Designing a minibinder for a basic site on a GIY-YIG nuclease

This site on a GIY-YIG nuclease family protein poses a mixed chemical problem. Lysines and arginines share the surface with aromatic side chains, exposed loop backbone and a few acidic residues, and any polar group a binder buries needs a partner to replace the water it loses. The starting design is a 68-residue minibinder with three helices. All structures and binding effects here are computed, not measured.

Target sequence: MKGSYILIAEIDKPKRIKIGKLGEIYFKKGYYAYVGSALNSLEKRIGRHIRKEKKIRWHIDYLLQHASIKKIFYKEGDEREECMIASKFDLNYIPKFGSSDCNCKSHLFYSKNMVSIEKIIKKIGMKEWVKN

Starting binder: QSERERRWRRIMRRALRRFRRYQRQGDNVQDAIVSVAEVAGHPGLYGFEDDDEMEEFFDLFERYVRRQ

This is the structural model for those sequences.
């Protein structure tokens, strides 16, 4: 199915992680919400993020080598909504993460606690992804 | 030649143009590959029709640029 998704990943202790051309970025302990989209298969895209063995291709791939996915949410749709969804996050963010060619300031947002992120997701109306 | 082959030639030209630009800016091969792929994560820009096609293309693209 086509649509947008949010991964909530946890960094369990502070880390410096190289994120491609963005360089080494300091990641605080806490939760990071990543906003992405799939061309035609949310299942395959999300499955790739969950899989440990993969080539590094996107900024999110660097982060997921050091963070654990805690929850995943999605929204079906024919239109690309990732930038609109990202605009709903009034949280601290990692500049230019996953947003090389869009007007969004970032696709990666930070909070000390998951509740702040989940409140935003609930307001957007996204569904929780159940792994099969 | 199929429509897919014509589409992939167009996409490859755009990907290589961006890759060479990033390298001229000082990027190493890995950073340049990721920078190209990040643009393709916004699929309307490169014109991929599905996620499998995009994955297959970037496997080919990486092999090509690493052997140059």
């Amino acid at each position: 199915m086509k649509g947008s998704y949010i991964l909530i990943a946890e960094i369990d202790k502070p880390k410096r992680i190289k994120i491609g051309k963005l360089g080494e970025i300091y990641f605080k302990k806490g939760y990071y919400a990543y906003v992405g989209s799939a061309l035609n298969s949310l299942e395959k895209r999300i499955g790739r993020h969950i899989r440990k063995e993969k080539k590094i291709r996107w900024h999110i791939d660097y982060l997921l080598q050091h963070a654990s996915i805690k929850k995943i949410f999605y929204k079906e749709g024919d239109e690309r909504e990732e930038c609109m969804i990202a605009s709903k996050f009034d949280l601290n963010y990692i500049p230019k993460f996953g947003s090389s060619d869009c007007n969004c300031k970032s696709h990666l947002f930070y909070s000390k606690n998951m509740v702040s992120i989940e409140k935003i997701i609930k307001k957007i109306g996204m569904k929780e992804w159940v792994k099969n | 030649q199929s429509e897919r082959e014509r589409r992939w030639r167009r996409i490859m030209r755009r990907a290589l143009r961006r890759f060479r630009r990033y390298q001229r800016q000082g990027d190493n091969v890995q950073d340049a590959i990721v920078s190209v792929a990040e643009v393709a994560g916004h699929p309307g820009l490169y014109g991929f029709e599905d996620d499998d096609e995009m994955e297959e293309f970037f496997d080919l693209f990486e092999r090509y640029v690493r052997r140059q």

Every mutation is in the binder, and each variant is built on and compared with the best design so far.

Let's talk about Asp59 to Met, in helix 3, where the aspartate forms salt bridges with target Lys55 and Arg57. The mutation is predicted to hurt binding badly. No reliable bound arrangement emerges, probably because a neutral methionine cannot replace either charge pair.

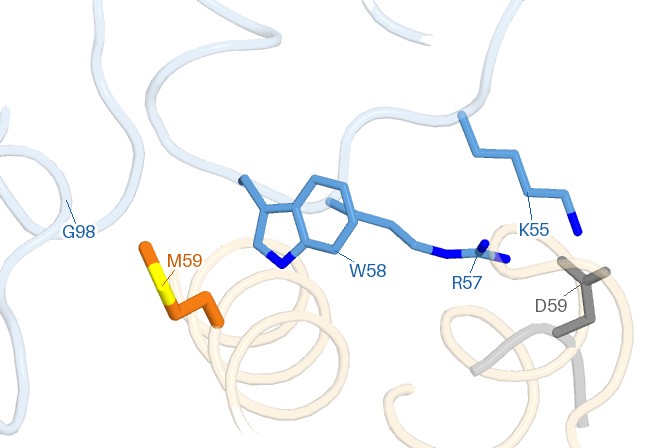
Asp59 to Met laid onto the earlier pose, with the old side chain gray, the new one orange and target Lys55, Arg57 and Trp58 blue. Throughout, dashed lines are the polar contacts of just the one model drawn; the discussion ignores those that don't recur across predictions.

His42 to Arg changes a helix 2 residue that only grazes target Glu82, Cys83 and Cys102. It has essentially no effect on predicted binding, so histidine stays. The arginine makes a salt bridge with target Glu82 and a hydrogen bond to the backbone of target Gly98, but the cost of immobilizing and desolvating it may cancel the gain.

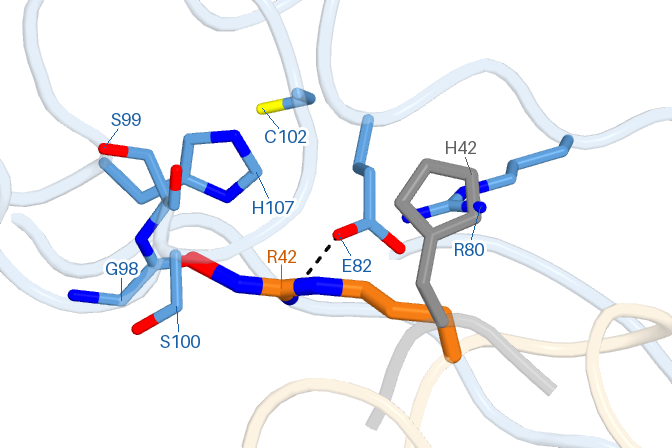
His42 to Arg beside target Arg80, Glu82 and Gly98.

The next variant combines Gln25 to Ser, Asp31 to Asn, Glu38 to His and Phe48 to Glu. Gln25 hydrogen-bonds to target Lys21, Asp31 pairs with target Lys18, Glu38 lies against target Trp58 and His59, and Phe48 brushes target Leu39. The computed verdict is strongly detrimental, with no dependable pose. Losing the two helix 2 acids is a plausible cause, but the four changes cannot be separated.

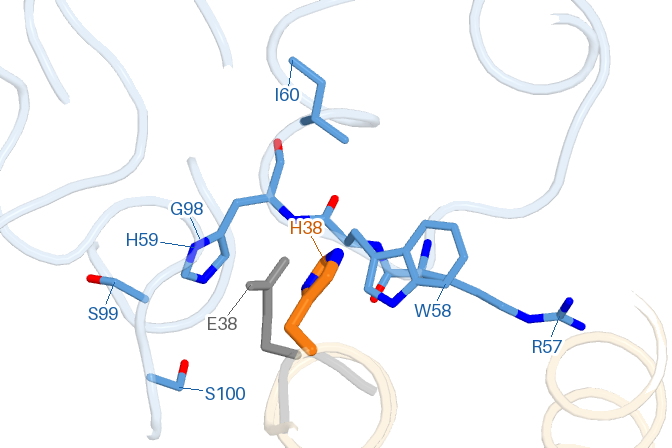
Glu38 to His laid onto the earlier pose, near target Trp58, His59 and Gly98.

With Glu55 to Arg, which replaces the helix 3 salt-bridge partner of target Arg48, modelled binding deteriorates sharply. The binder no longer docks convincingly, likely because an attraction has become a repulsion.

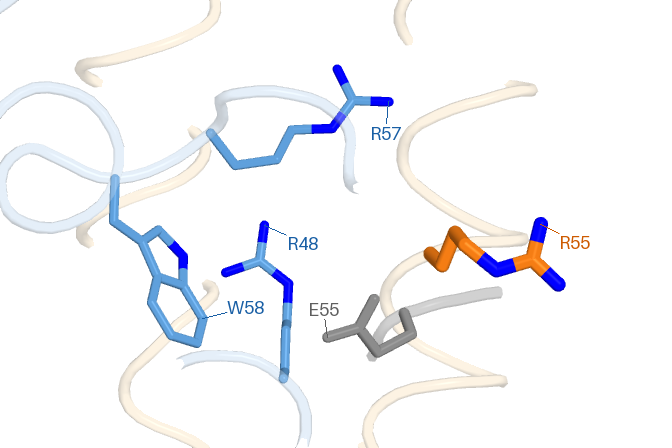
Glu55 to Arg with target Arg48, Arg57 and Trp58.

Gly41 to Glu adds a side chain where helix 2 just reaches target Trp58 and Arg80. Predicted affinity is far lower, and the binder's placement becomes uncertain. A carboxylate may be costly to bury against the tryptophan.

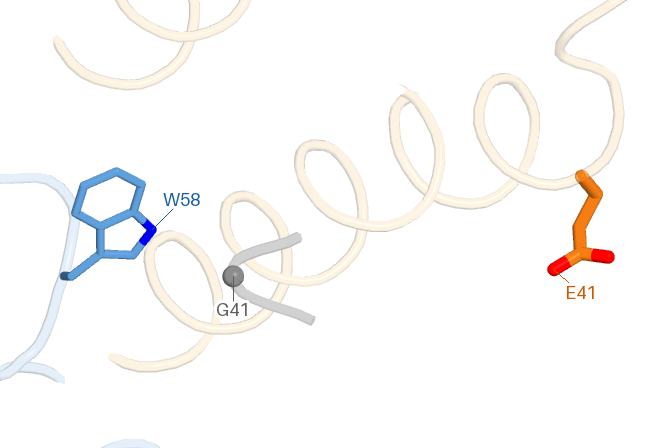
Gly41 to Glu laid onto the earlier pose, next to target Trp58.

Consider Asp51 to Pro. This helix 3 aspartate hydrogen-bonds to the backbone of target Leu39, Asn40 and Ser41 and pairs with target Arg45. The change is expected to hurt binding severely, and it yields no trustworthy complex. Proline has neither a carboxylate nor a backbone NH, so it presumably cannot sustain that network.

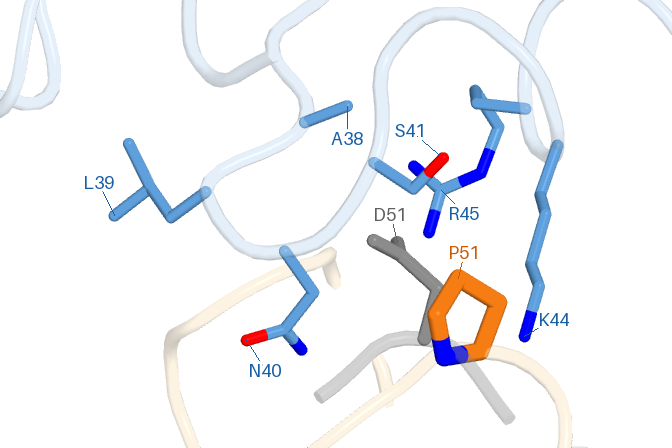
Asp51 to Pro among target Leu39, Asn40, Ser41 and Arg45.

Asp27 to Glu lengthens a loop residue paired with target Lys21, while Ala37 to Gly removes a helix 2 methyl group resting on target Arg57. Together they improve predicted binding, and both are carried forward. Glu27 keeps the salt bridge, and Gly37 keeps a backbone hydrogen bond to target Trp58. Binder Val34 now reaches target Ile56, and binder Pro43 reaches target Glu79. The helix may settle more comfortably, though either mutation could be responsible.

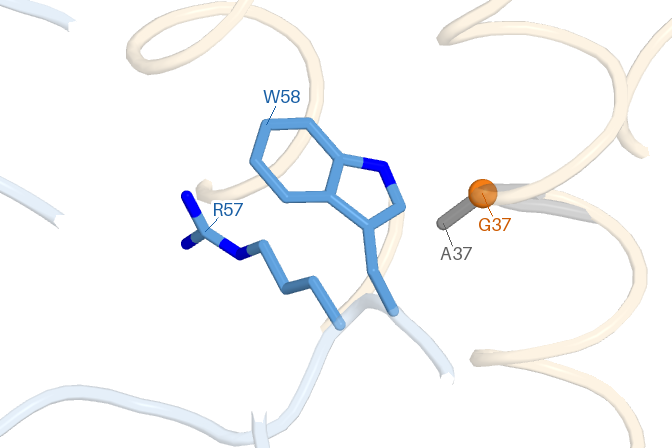
Ala37 to Gly beside target Arg57 and Trp58.

Met12 to Phe in helix 1 and Val29 to Ile in helix 2 alter residues with no lasting target contact. The predicted verdict is inconsequential, and neither is kept. The new side chains do not engage the target either, which probably explains the result.

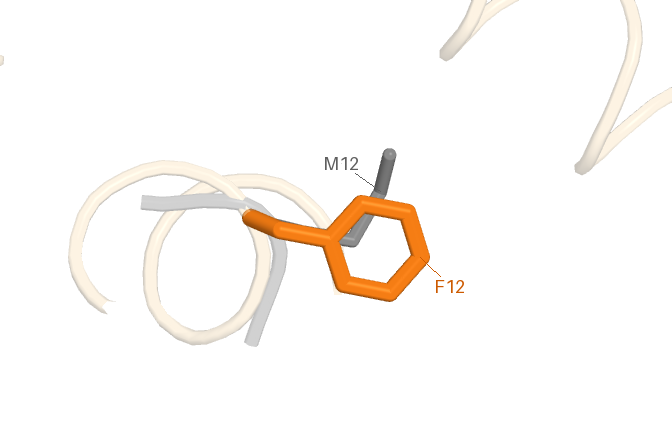
Met12 to Phe, with no target residue close enough to draw.

Val34 to Leu comes with Asp52 to Asn. The valine nestles among target Ile56, Arg57, Trp58 and Tyr62, and the aspartate pairs with target Lys44. Computed binding deteriorates steeply, leaving no credible pose. Leucine may fit the valine's niche poorly, the lost charge may matter, or both.

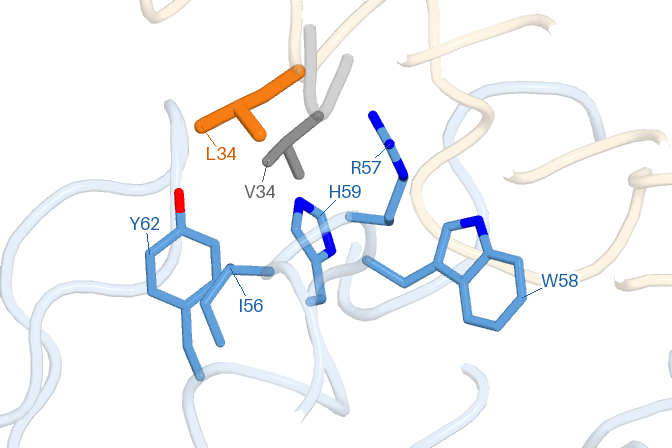
Val34 to Leu among target Ile56, Arg57, Trp58 and Tyr62.

Asp31 to Ser and Glu38 to Asp shorten two helix 2 residues, the first paired with target Lys18 and the second lying on target Trp58 and His59. Predicted affinity is much lower. Ser31 hydrogen-bonds to the backbone of target Gly20, and Asp38 bonds to target His59, but the pair gives up the Lys18 salt bridge and the Trp58 packing. The new hydrogen bonds apparently do not compensate.

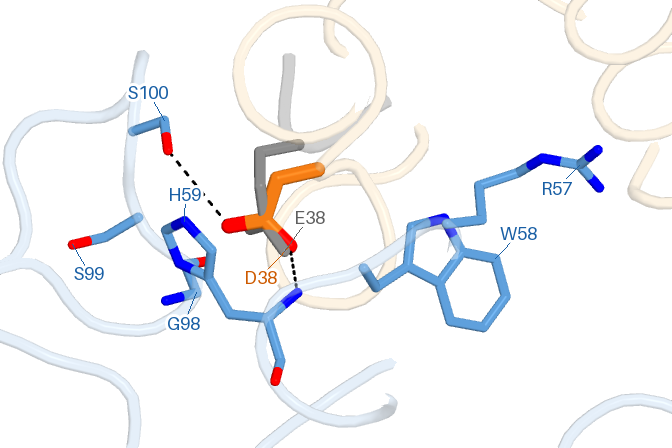
Glu38 to Asp near target Trp58, His59 and Ser100.

Now take Val39 to Asn with Pro43 to Ser. The valine touches target Asp101, and the loop proline touches target Leu39 and Glu79. The pair is predicted to help binding and joins the best design so far. Asn39 hydrogen-bonds to target Asp101, Ser43 has no persistent contact, and binder Asp50 gains a salt bridge with target Lys44. An amide plausibly suits the target's carboxylate better than valine does, though a freer loop could also contribute.

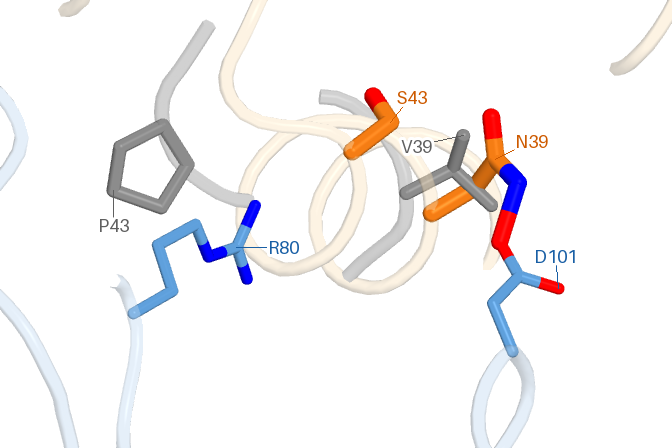
Pro43 to Ser and Val39 to Asn near target Arg80 and Asp101, with the old binder laid onto the new pose.

Ala15 to Leu, Glu38 to Thr, Asn39 to Ala and Gly41 to Ala arrive together. Ala15 has no regular target partner, Glu38 lies on target Trp58 and His59, Asn39 bonds to target Asp101, and the Gly41 backbone bonds to target Arg80. The set improves modelled binding, and all four are kept. Thr38 retains a hydrogen bond to the backbone of target His59 and touches target Gly98 and Ser100. Ala41 rests on target Trp58 and adds a backbone hydrogen bond to target Arg45. Ala39 touches target Asp101, which now pairs with binder Arg18, while Leu15 stays off the interface. Compact side chains may seat helix 2 better, but no single mutation can take the credit.

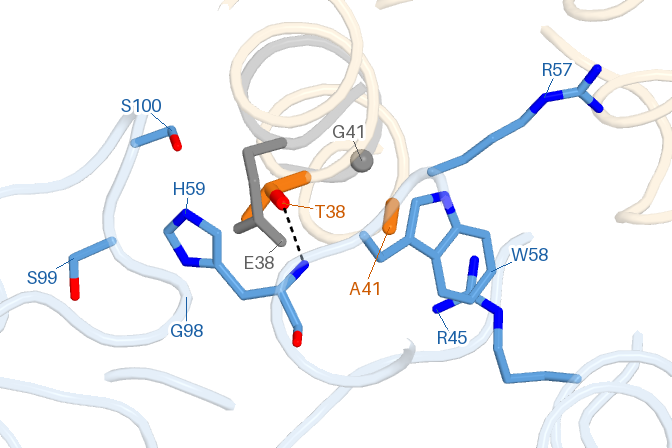
Glu38 to Thr and Gly41 to Ala with target Arg45, Trp58, His59 and Gly98.

Another variant carries Ala41 to Leu, Glu49 to Pro, Asp52 to Arg and Asp59 to Leu. Ala41 sits on target Trp58, the Glu49 backbone bonds to target Asn40, Asp52 pairs with target Lys44, and Asp59 with target Lys55 and Arg57. The computed verdict is heavily detrimental. Leu41 still meets the tryptophan, but the other three lose their polar contacts, so missing salt bridges are a likelier cause than bulk alone.

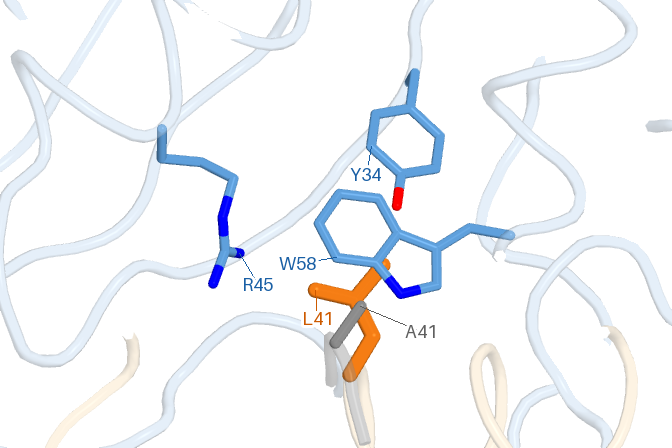
Ala41 to Leu beside target Tyr34, Arg45 and Trp58.

Next come Glu27 to Gln, Gln30 to Ser, Phe48 to Tyr and Asp52 to Asn. The two acids pair with target Lys21 and Lys44 respectively, Gln30 skims target Ile56 and Tyr62, and Phe48 skims target Leu39. Predicted binding deteriorates greatly. Gln27 still touches its lysine and Tyr48 grazes target Asn40, but Ser30 and Asn52 disengage. The loss of both salt bridges probably matters most.

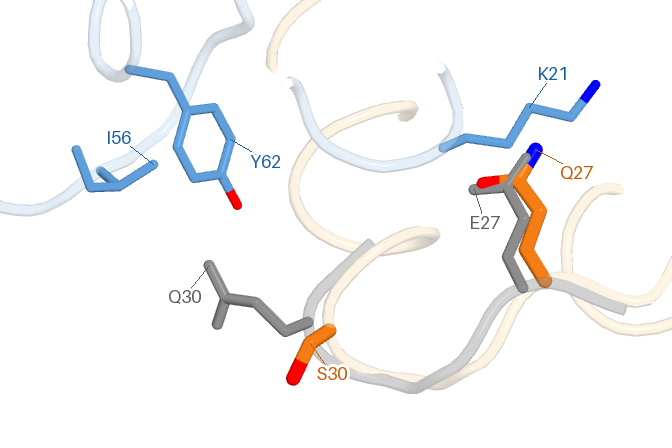
Glu27 to Gln and Gln30 to Ser near target Lys21, Ile56 and Tyr62.

Ser35 to Thr and Ser43 to Asp change one serine whose backbone bonds to target Ser100 and another in faint contact with target Leu39 and Arg80. Expected affinity is lower. Thr35 keeps the backbone bond, and Asp43 gains a salt bridge with target Arg80 but also sits close to target Asp101. That repulsion, along with a lost pairing between binder Glu55 and target Arg51, may outweigh the gain.

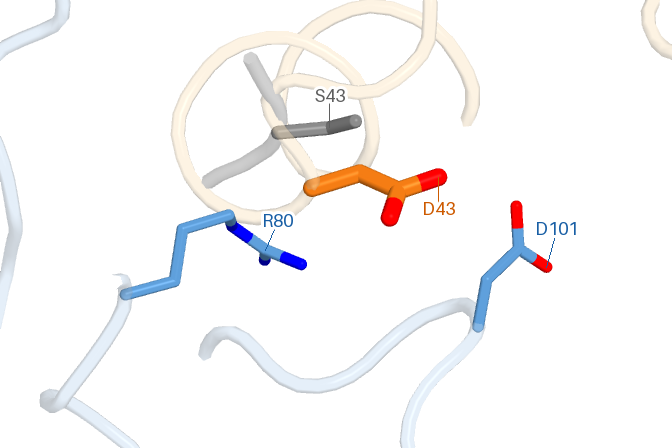
Ser43 to Asp with target Arg80 and Asp101.

Let's look at Tyr22 to Trp, Ala41 to Gly, Asp51 to Asn and Glu62 to Ile. Tyr22 just reaches target Ser100, Ala41 rests on target Trp58, and the acids pair with target Arg45 and Arg57 respectively. The combination is predicted to hurt binding badly, and no well-defined complex results. Neutralizing two helix 3 acids is a reasonable suspect, although neither is tested alone here.

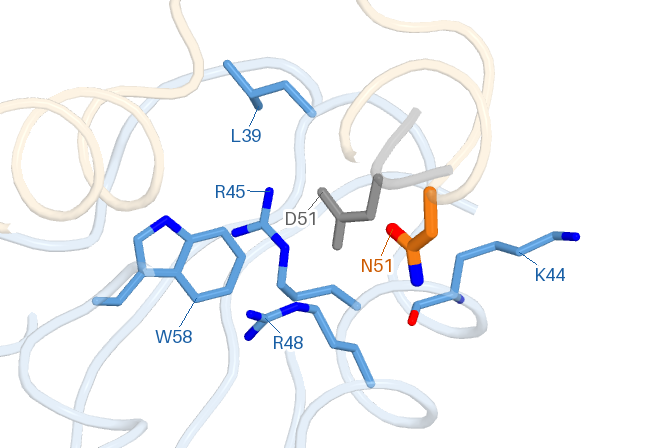
Asp51 to Asn near target Lys44, Arg45 and Arg48.

Thr38 to Glu and Ala39 to Val restore starting residues, alongside Ser43 to Glu and Glu53 to Asp. Thr38 contacts target His59, Gly98 and Ser100, Ala39 touches target Asp101, Ser43 is marginal, and Glu53 has no consistent partner. The variant weakens predicted binding. Glu38 regains target Trp58, but Val39 hardly reaches target Asp101, Glu43 puts a like charge near that aspartate, and binder Arg18 loses its salt bridge to it. Repulsion from position 43 again looks like a contributor.

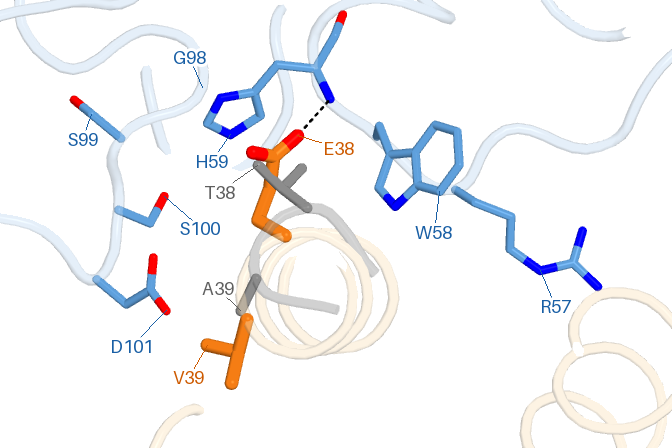
Thr38 to Glu and Ala39 to Val with target Trp58, His59, Ser100 and Asp101.

Ala39 to Gln changes only the small helix 2 residue touching target Asp101. The computed verdict is beneficial, and the mutation is kept. Gln39 lies against target Ser100 and Asp101 and hydrogen-bonds to the latter, while binder Glu55 and Phe58 gain polar contacts with target Arg57. Glutamine seems to offer both reach and a suitable donor for the carboxylate.

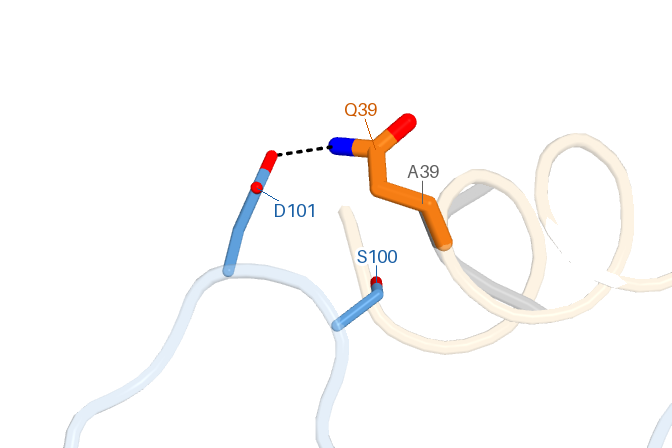
Ala39 to Gln beside target Ser100 and Asp101.

That variant is the best design overall, and it is predicted to bind far better than the start. It carries Ala15 to Leu, Asp27 to Glu, Ala37 to Gly, Glu38 to Thr, Val39 to Gln, Gly41 to Ala and Pro43 to Ser.

Final binder: QSERERRWRRIMRRLLRRFRRYQRQGENVQDAIVSVGTQAAHSGLYGFEDDDEMEEFFDLFERYVRRQ

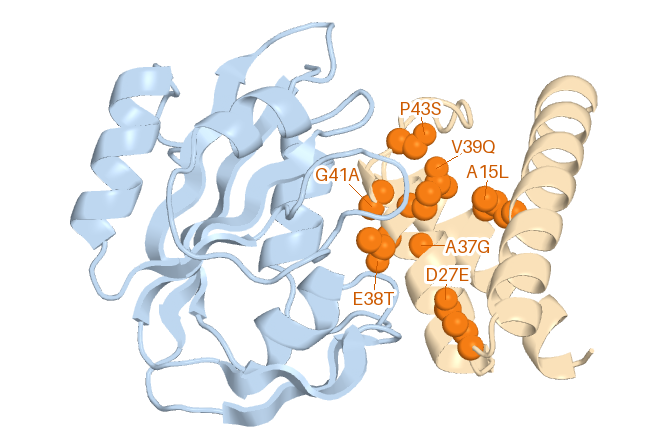
The final complex, with the target pale blue, the binder pale orange and the side chains that differ from the start as orange spheres.

The predictions favor a binder that matches charge locally. Acids at binder positions 50, 51, 52, 55, 59 and 62 face target Lys44, Arg45, Arg48 and Arg57, with single mutations giving the clearest support for Asp51, Glu55 and Asp59. Acids at binder positions 27 and 31 appear to suit target Lys21 and Lys18. Along the target stretch from Ile56 to Tyr62, the favored helix 2 residues are compact: Val34, Gly37, Thr38 and Ala41, although that evidence comes mostly from combined mutations. Near target Asp101, the predictions favor a neutral hydrogen-bond donor such as glutamine at binder position 39, with binder Arg18 supplying a positive charge. They argue against neutralizing or reversing the acids that meet the target's lysines and arginines, and against adding acids at binder positions 41 and 43, where even a new salt bridge may not pay for an unsuitable neighbor.